# A helical minibinder against a Pseudooceanicola phage tail assembly protein

The target, a phage tail assembly protein from Pseudooceanicola or possibly one domain of it: MKFPVRVPLKTPIKDADTDAEITALVFEEPDIGLSIEVEDAETPRDQMFILLAGMAGIGIPTFKRLKESDYRAVIKQVLDPYNALQVARAAEDGVGNAGEAAT

The starting design, a minibinder of 81 residues: LEELLELEREVLEAYDVSERAFRKMREIVDDLDKNGTVSPEEGKQLQIRVDDMRSLVNQQFALLLIKIRRLIAEARAREAQ

Modelled complex:
């Protein structure tokens, strides 16, 4: 998985704060601050919304304006690969093959 | 430290089991569609539900592993002192 990840929207949305039209979301790698916010959220649904909205640099109310088809594209192109990457990093630490991955 | 490393290994094994279970669930839904037990639309909705569940479960595995790796790093730092 390589950042940034750009997801074009089939249905543009308006930013809830600025009223600007959004035709694509650009997802950046989470920083430590976002990762802590995600860990501290009370429900798995909130953790997912905090993570994805934060990666895209938008508010959660704006993220919730996505049509379901665009939301599913975000899950498939961003969330699922990101979570798979975290599992892979943990597995690589256990086998000590980081040197091979660097080449 | 050793107990944290053991926990990480067990979580990774549980992840593998979970992934196999989700693949089997998708296969069963496919079979229900093919044998006419559900309509094509019902089969599509079941696949969507299974995929949604998998995505949520996998996020929880990822968050747990991130936390375990952080605790391992902290334990190693304390041992270096």
């Amino acid at each position: 998985m390589k950042f940034p990840v750009r997801v074009p929207l089939k249905t543009p949305i308006k930013d809830a704060d600025t009223d600007a039209e959004i035709t694509a979301l650009v997802f950046e790698e989470p920083d430590i601050g976002l990762s802590i916010e995600v860990e501290d959220a009370e429900t798995p649904r909130d953790q997912m919304f905090i993570l994805l909205a934060g990666m895209a640099g938008i508010g959660i109310p704006t993220f919730k304006r996505l049509k379901e088809s665009d939301y599913r594209a975000v899950i498939k192109q961003v969330l699922d690969p990101y979570n798979a990457l975290q599992v892979a990093r943990a597995a690589e630490d256990g086998v000590g093959n980081a040197g091979e991955a660097a080449t | 430290l050793e107990e944290l490393l053991e926990l990480e290994r067990e979580v990774l094994e549980a992840y593998d089991v979970s992934e196999r279970a989700f693949r089997k669930m998708r296969e069963i839904v496919d079979d229900l569609d093919k044998n006419g037990t559900v309509s094509p639309e019902e089969g599509k909705q079941l696949q969507i539900r299974v995929d949604d569940m998998r995505s949520l479960v996998n996020q929880q595995f990822a968050l747990l592993l991130i936390k375990i790796r952080r605790l391992i790093a902290e334990a190693r730092a304390r041992e270096a002192q």

The site was a largely helical surface made of two stretches of the target, one from V38 to L51 and the other from R72 to G94. The binder's second helix supplied most of the starting contacts. It ran from D52, paired with the target's R72, past the target's M48, N83 and Q86, to R69 and R70, paired with the target's D93 and E39. The binder's first helix added L12 and Y15, which rested on the target's V87, A90 and A91.

All structures and outcomes described here came from computation, and none was measured in an experiment. Each candidate was made from the best design so far, called the parent, and compared with it.

## 1. I48N

Changing the binder's I48 to asparagine left predicted binding about the same. The isoleucine, on the second helix, had only grazed the target's R72, whereas the asparagine lay against it. A polar amide is a reasonable neighbour for arginine, but the closer contact brought no evident benefit, and the starting design remained the parent.

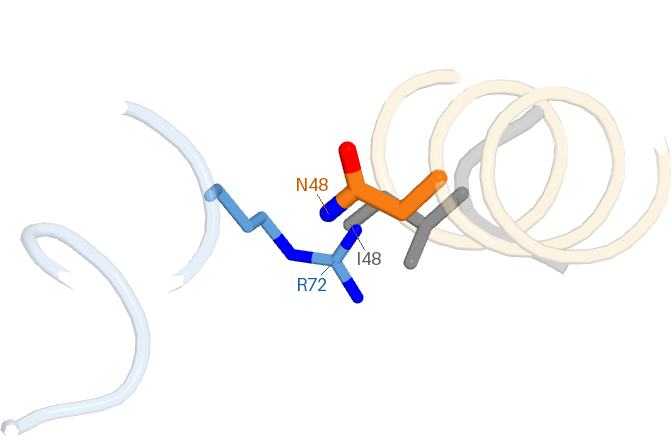
The binder's I48N change beside the target's R72, with the old side chain in gray, the new one in orange and target residues in blue. In every panel, a dashed line is a polar contact in that particular model; the text counts only contacts that most of the models share.

## 2. S55R and L63E

With S55R and L63E together in the second helix, computed binding went down. The binder's S55 had made a hydrogen bond to the target's D80. Arginine lost that bond and placed its positive charge near the target's R72, which is also positive. The binder's L63 had lain against the target's V38 and Q47, and glutamate kept only the V38 contact, setting a charge beside a nonpolar side chain.

The binder's Q59 gained a hydrogen bond to the backbone of the target's P44, but this did not rescue the candidate. Either change could have caused the decline, and neither was kept.

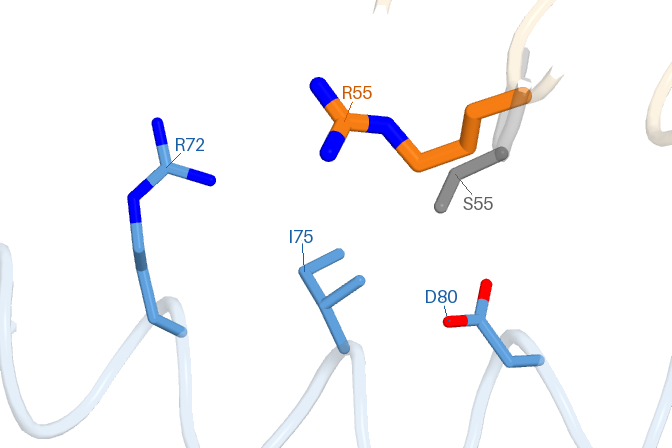
The binder's S55R change, with the target's R72, I75 and D80.

## 3. L12A

The candidate carrying L12A was predicted to bind much worse. From the first helix, the binder's leucine had reached across to the target's A90 and A91, while alanine made no lasting contact with the target. Those two target residues offer little more than methyl groups, so the binder probably has to supply the nonpolar bulk that closes the gap. L12 was retained.

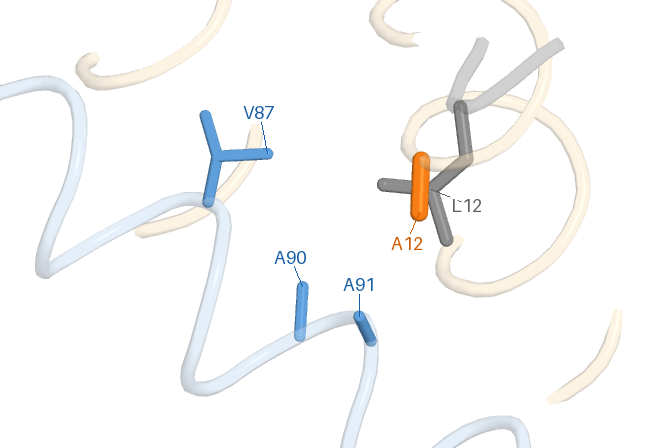
The binder's L12A change, facing the target's V87, A90 and A91.

## 4. L65H and R69M

Combining L65H with R69M was expected to reduce affinity sharply. In the parent's second helix, L65 had covered the target's V87 and A90, and R69 had lain along the target's R89 and A90 while forming a salt bridge with its D93. The candidate could not be placed on the target with any confidence, so its new contacts were unknown.

Histidine is more polar than leucine, and methionine cannot form a salt bridge. Both were plausible liabilities, but their effects could not be separated, and the pair was dropped.

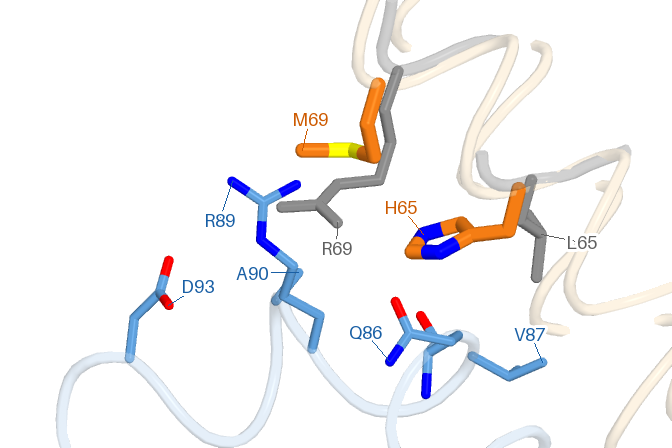
The binder's L65H and R69M changes, with the target's Q86, V87, R89, A90 and D93.

## 5. I48N and Q59L

When I48N was paired with Q59L, predicted affinity was higher. The binder's N48 again settled against the target's R72. In the middle of the second helix, Q59 had touched the target's M48 and N83, and the leucine replacing it sat against the target's Q47 and M48. Nearby, the binder's S55 gained a backbone hydrogen bond with the target's N83, and the binder's N58 came into contact with that same residue.

Since I48N alone had made little difference, Q59L was the likelier source of the gain, although it was never tested by itself. A hydrophobic side chain probably suited the surface around the target's methionine better than an amide did. This candidate became the parent, carrying both changes forward.

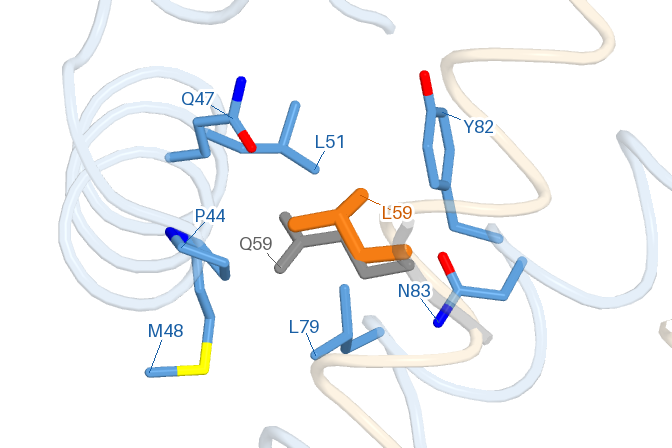
The binder's Q59L change, among target residues including Q47, M48, L51, L79 and N83.

## 6. L12Q and L56F

Predicted binding was far weaker after the changes L12Q and L56F. Glutamine at binder position 12 only brushed the target's V87, A90 and A91, giving up leucine's close fit on the two alanines. The neighbouring binder residue E8, which touched the target's A90 in the parent, lost that contact too. On the second helix, L56 had rested on the target's M48, but the larger phenylalanine lay against the target's P44 and R45 instead.

The earlier L12A result suggested that losing L12 could explain much of the drop, though L56F may have added to it. Both leucines stayed.

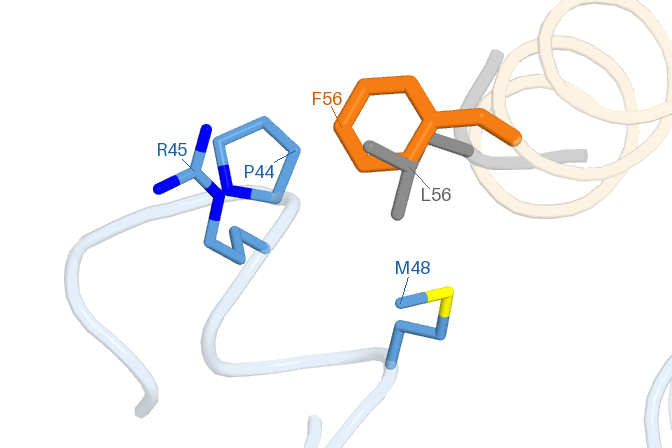
The binder's L56F change, near the target's P44, R45 and M48.

## 7. L65N

On its own, L65N lowered predicted affinity. The binder's leucine had spanned the target's V87 and A90, and asparagine reached only A90. A shorter, polar side chain probably covered this nonpolar patch less well, a reading that also fit the earlier candidate containing L65H. The change was not carried forward.

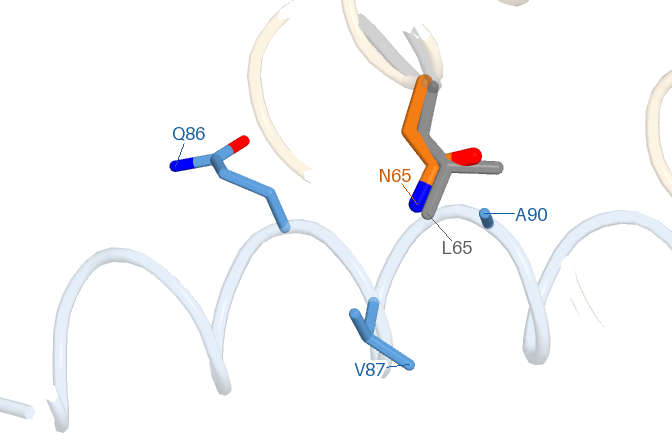
The binder's L65N change, opposite the target's Q86, V87 and A90.

## 8. I66V

Trimming the binder's I66 to valine had no clear effect on computed binding. Both side chains rested on the target's Q86. Valine keeps the branched, nonpolar shape of isoleucine with one carbon fewer, and that carbon apparently added little. The parent kept I66.

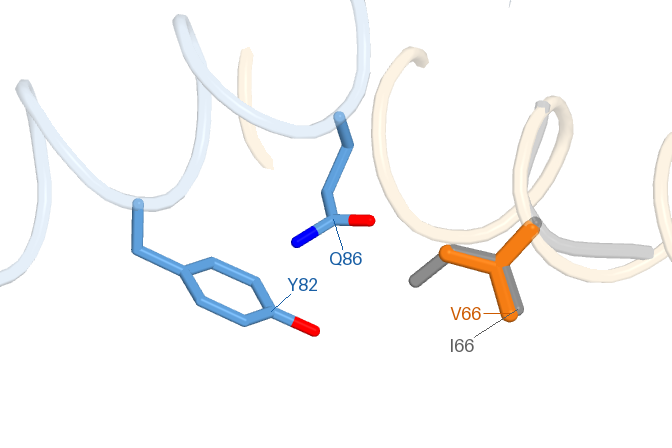
The binder's I66V change, next to the target's Y82 and Q86.

## 9. S55M and I66Y

S55M and I66Y, made together, brought computed binding down steeply. The binder's S55 had formed a hydrogen bond with the target's D80 and a backbone hydrogen bond with its N83. Methionine lost both, lying instead against the target's I75, L79 and D80. Tyrosine at binder position 66 left the target's Q86 for its S35, which it touched and hydrogen bonded to.

Two other contacts disappeared: the binder's N48 with the target's R72, and the binder's L56 with the target's M48. This suggested that the bulkier side chains had disturbed how the second helix was seated, though the blame could not be divided between them. Neither was adopted.

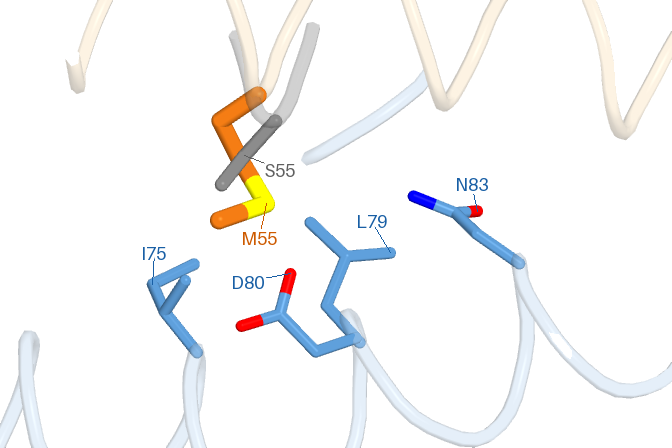
The binder's S55M change, with the target's I75, L79, D80 and N83.

## 10. N58S and I66Y

A candidate with N58S and I66Y was predicted to bind worse than the parent. Serine at binder position 58 still touched the target's N83, as asparagine had. The binder's Y66 again moved from the target's Q86 to its S35, this time without a hydrogen bond.

Both candidates containing tyrosine had lost the Q86 contact, which made I66Y a suspect, but it was never tried alone. The larger drop in the previous candidate hinted that S55M carried a cost of its own. The parent was unchanged.

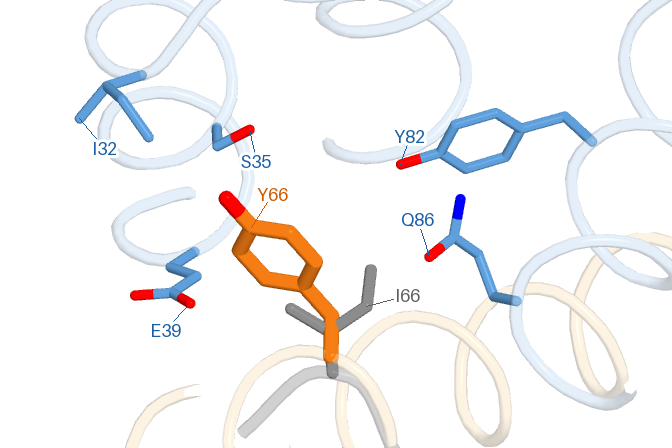
The binder's I66Y change, with target residues including S35, E39, Y82 and Q86.

## 11. A62E

Replacing the binder's A62 with glutamate made predicted binding much weaker. The alanine, midway along the contact face of the second helix, had sat against the target's N83 and Q86. With glutamate there was no reliable model of the complex, so no new contacts could be read. A longer, charged side chain may have been hard to fit and to solvate where the two helices came close. A62 stayed in place.

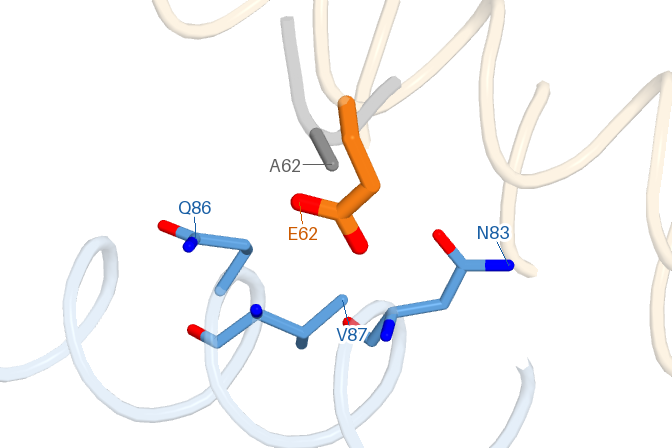
The binder's A62E change, facing the target's N83, Q86 and V87.

## 12. A62Q

The A62Q change was expected to reduce affinity. The binder's glutamine kept alanine's contacts with the target's N83 and Q86 and added a hydrogen bond to N83. However, the binder's E8 came away from the target's A90, and its I66 from the target's Q86.

Glutamine is close to glutamate in size but uncharged. Together, the two results suggested that extra length was costly at this position and that a negative charge made it more so. Alanine was kept.

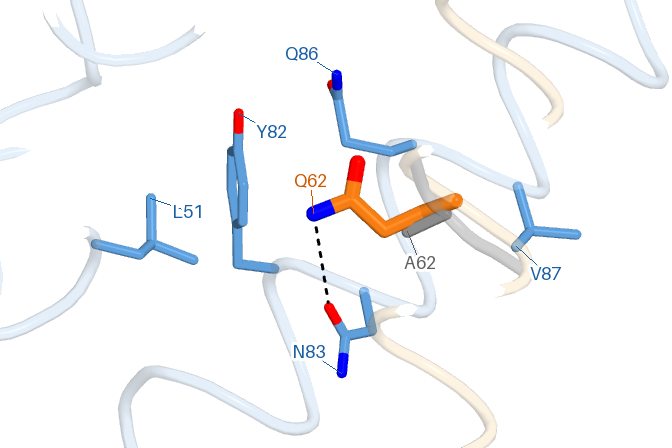
The binder's A62Q change, among the target's L51, Y82, N83, Q86 and V87.

## 13. Y15I

With Y15I in the first helix, predicted affinity was essentially unchanged. Isoleucine lay against the target's V87, just as tyrosine had. The contact seemed to need only a nonpolar surface, with no special role for the ring or its hydroxyl. The parent retained Y15.

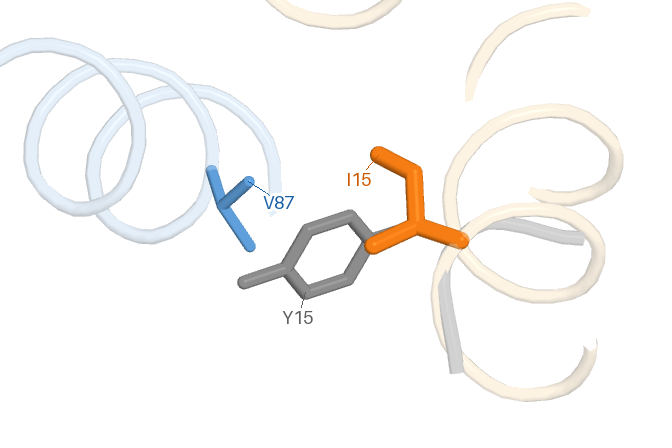
The binder's Y15I change, beside the target's V87.

## 14. L59F

The L59F candidate was predicted to bind about as well as the parent. The binder's phenylalanine kept leucine's contacts with the target's Q47 and M48 and also reached its L51, L79, Y82 and N83. There was evidently room for an aromatic ring, but the contacts did not explain why the wider reach brought no gain. L59 was kept.

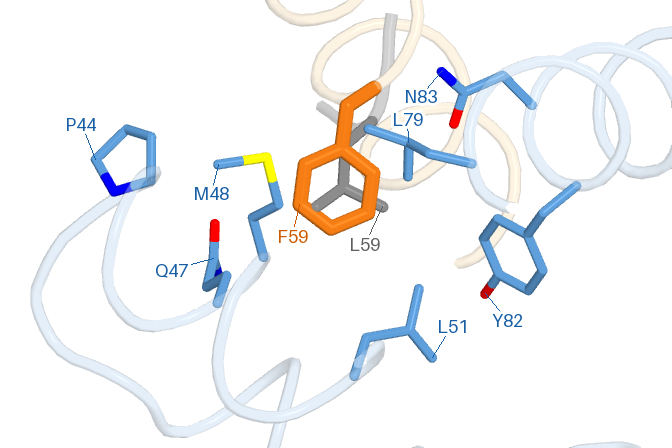
The binder's L59F change, surrounded by target residues including Q47, M48, L51, L79, Y82 and N83.

## 15. D52R

Computed binding held roughly level when the charge was reversed by D52R. The binder's aspartate had formed a salt bridge with the target's R72, and arginine made no persistent contact with the target. The bridge lay toward one end of the interface, where water may have weakened it and a flexible arginine could turn away. The parent kept D52.

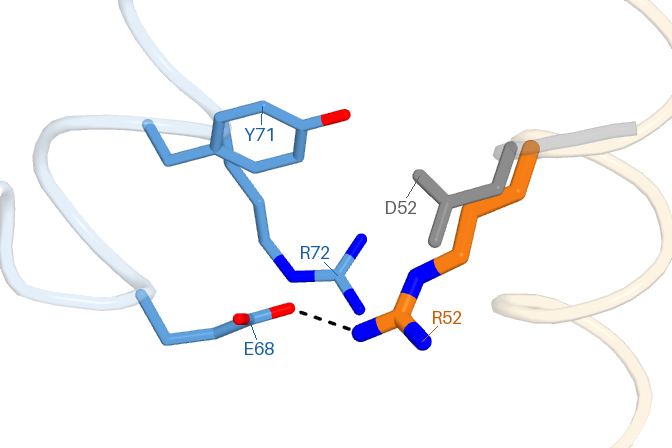
The binder's D52R change, near the target's E68, Y71 and R72.

## 16. E8K

The E8K change, on the first helix, was expected to enhance affinity. The binder's glutamate had touched the target's A90 while holding a negative charge close to the target's D93. Lysine kept the A90 contact and added a hydrogen bond to that residue's backbone. Relief of the charge repulsion and the new bond probably both helped. The change was carried forward.

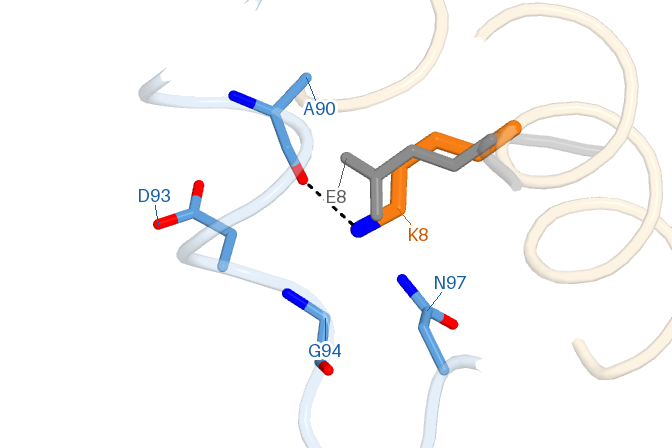
The binder's E8K change, with the target's A90, D93, G94 and N97.

## The final design

The best design overall carried E8K, I48N and Q59L. It was predicted to bind far better than the starting design, and its interface was modelled with confidence.

Its sequence: LEELLELKREVLEAYDVSERAFRKMREIVDDLDKNGTVSPEEGKQLQNRVDDMRSLVNLQFALLLIKIRRLIAEARAREAQ

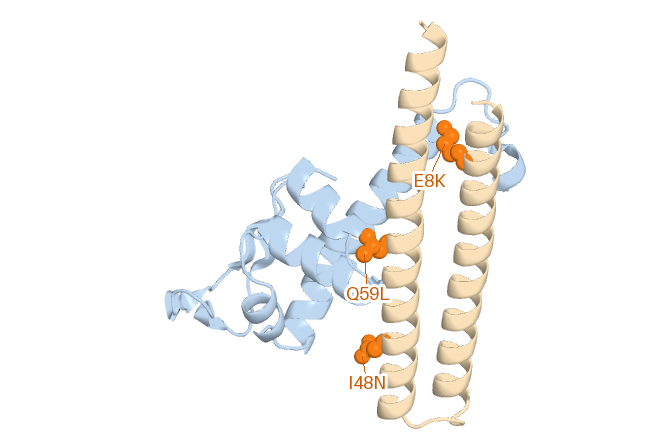
The whole final complex, with the target in pale blue, the binder in pale orange and the side chains that differ from the start as orange spheres.

## What this target wants from a binder

The predictions favored nonpolar cover for the target's V87, A90 and A91, supplied by leucines at binder positions 12 and 65. Alanine at 12 and asparagine at 65 each weakened predicted binding, while position 15 accepted either tyrosine or isoleucine. Beside the target's Q47, M48 and L79, they favored a hydrophobic residue at binder position 59, where leucine and phenylalanine did equally well.

Opposite the target's N83 and Q86, the predictions favored a small alanine at binder position 62 over glutamine and especially over glutamate. Isoleucine or valine served at 66. Larger residues at 55 and 66 appeared only in paired changes, all with lower predicted affinity, so S55, with its bond to the target's D80, and a compact residue at 66 were the safer choices. The binder's L56, L63 and R69 deserved similar caution, while its Q60 and R70, bonded to the target's Q47 and E39, went untested.

Near the target's D93, the predictions favored lysine over an acidic residue at binder position 8. Binder positions 48 and 52, by the target's R72, were tolerant of the changes tried. The main things to avoid were stripping nonpolar cover from the target's V87 and A90 patch, crowding binder position 62, and placing negative charge beside the target's D93.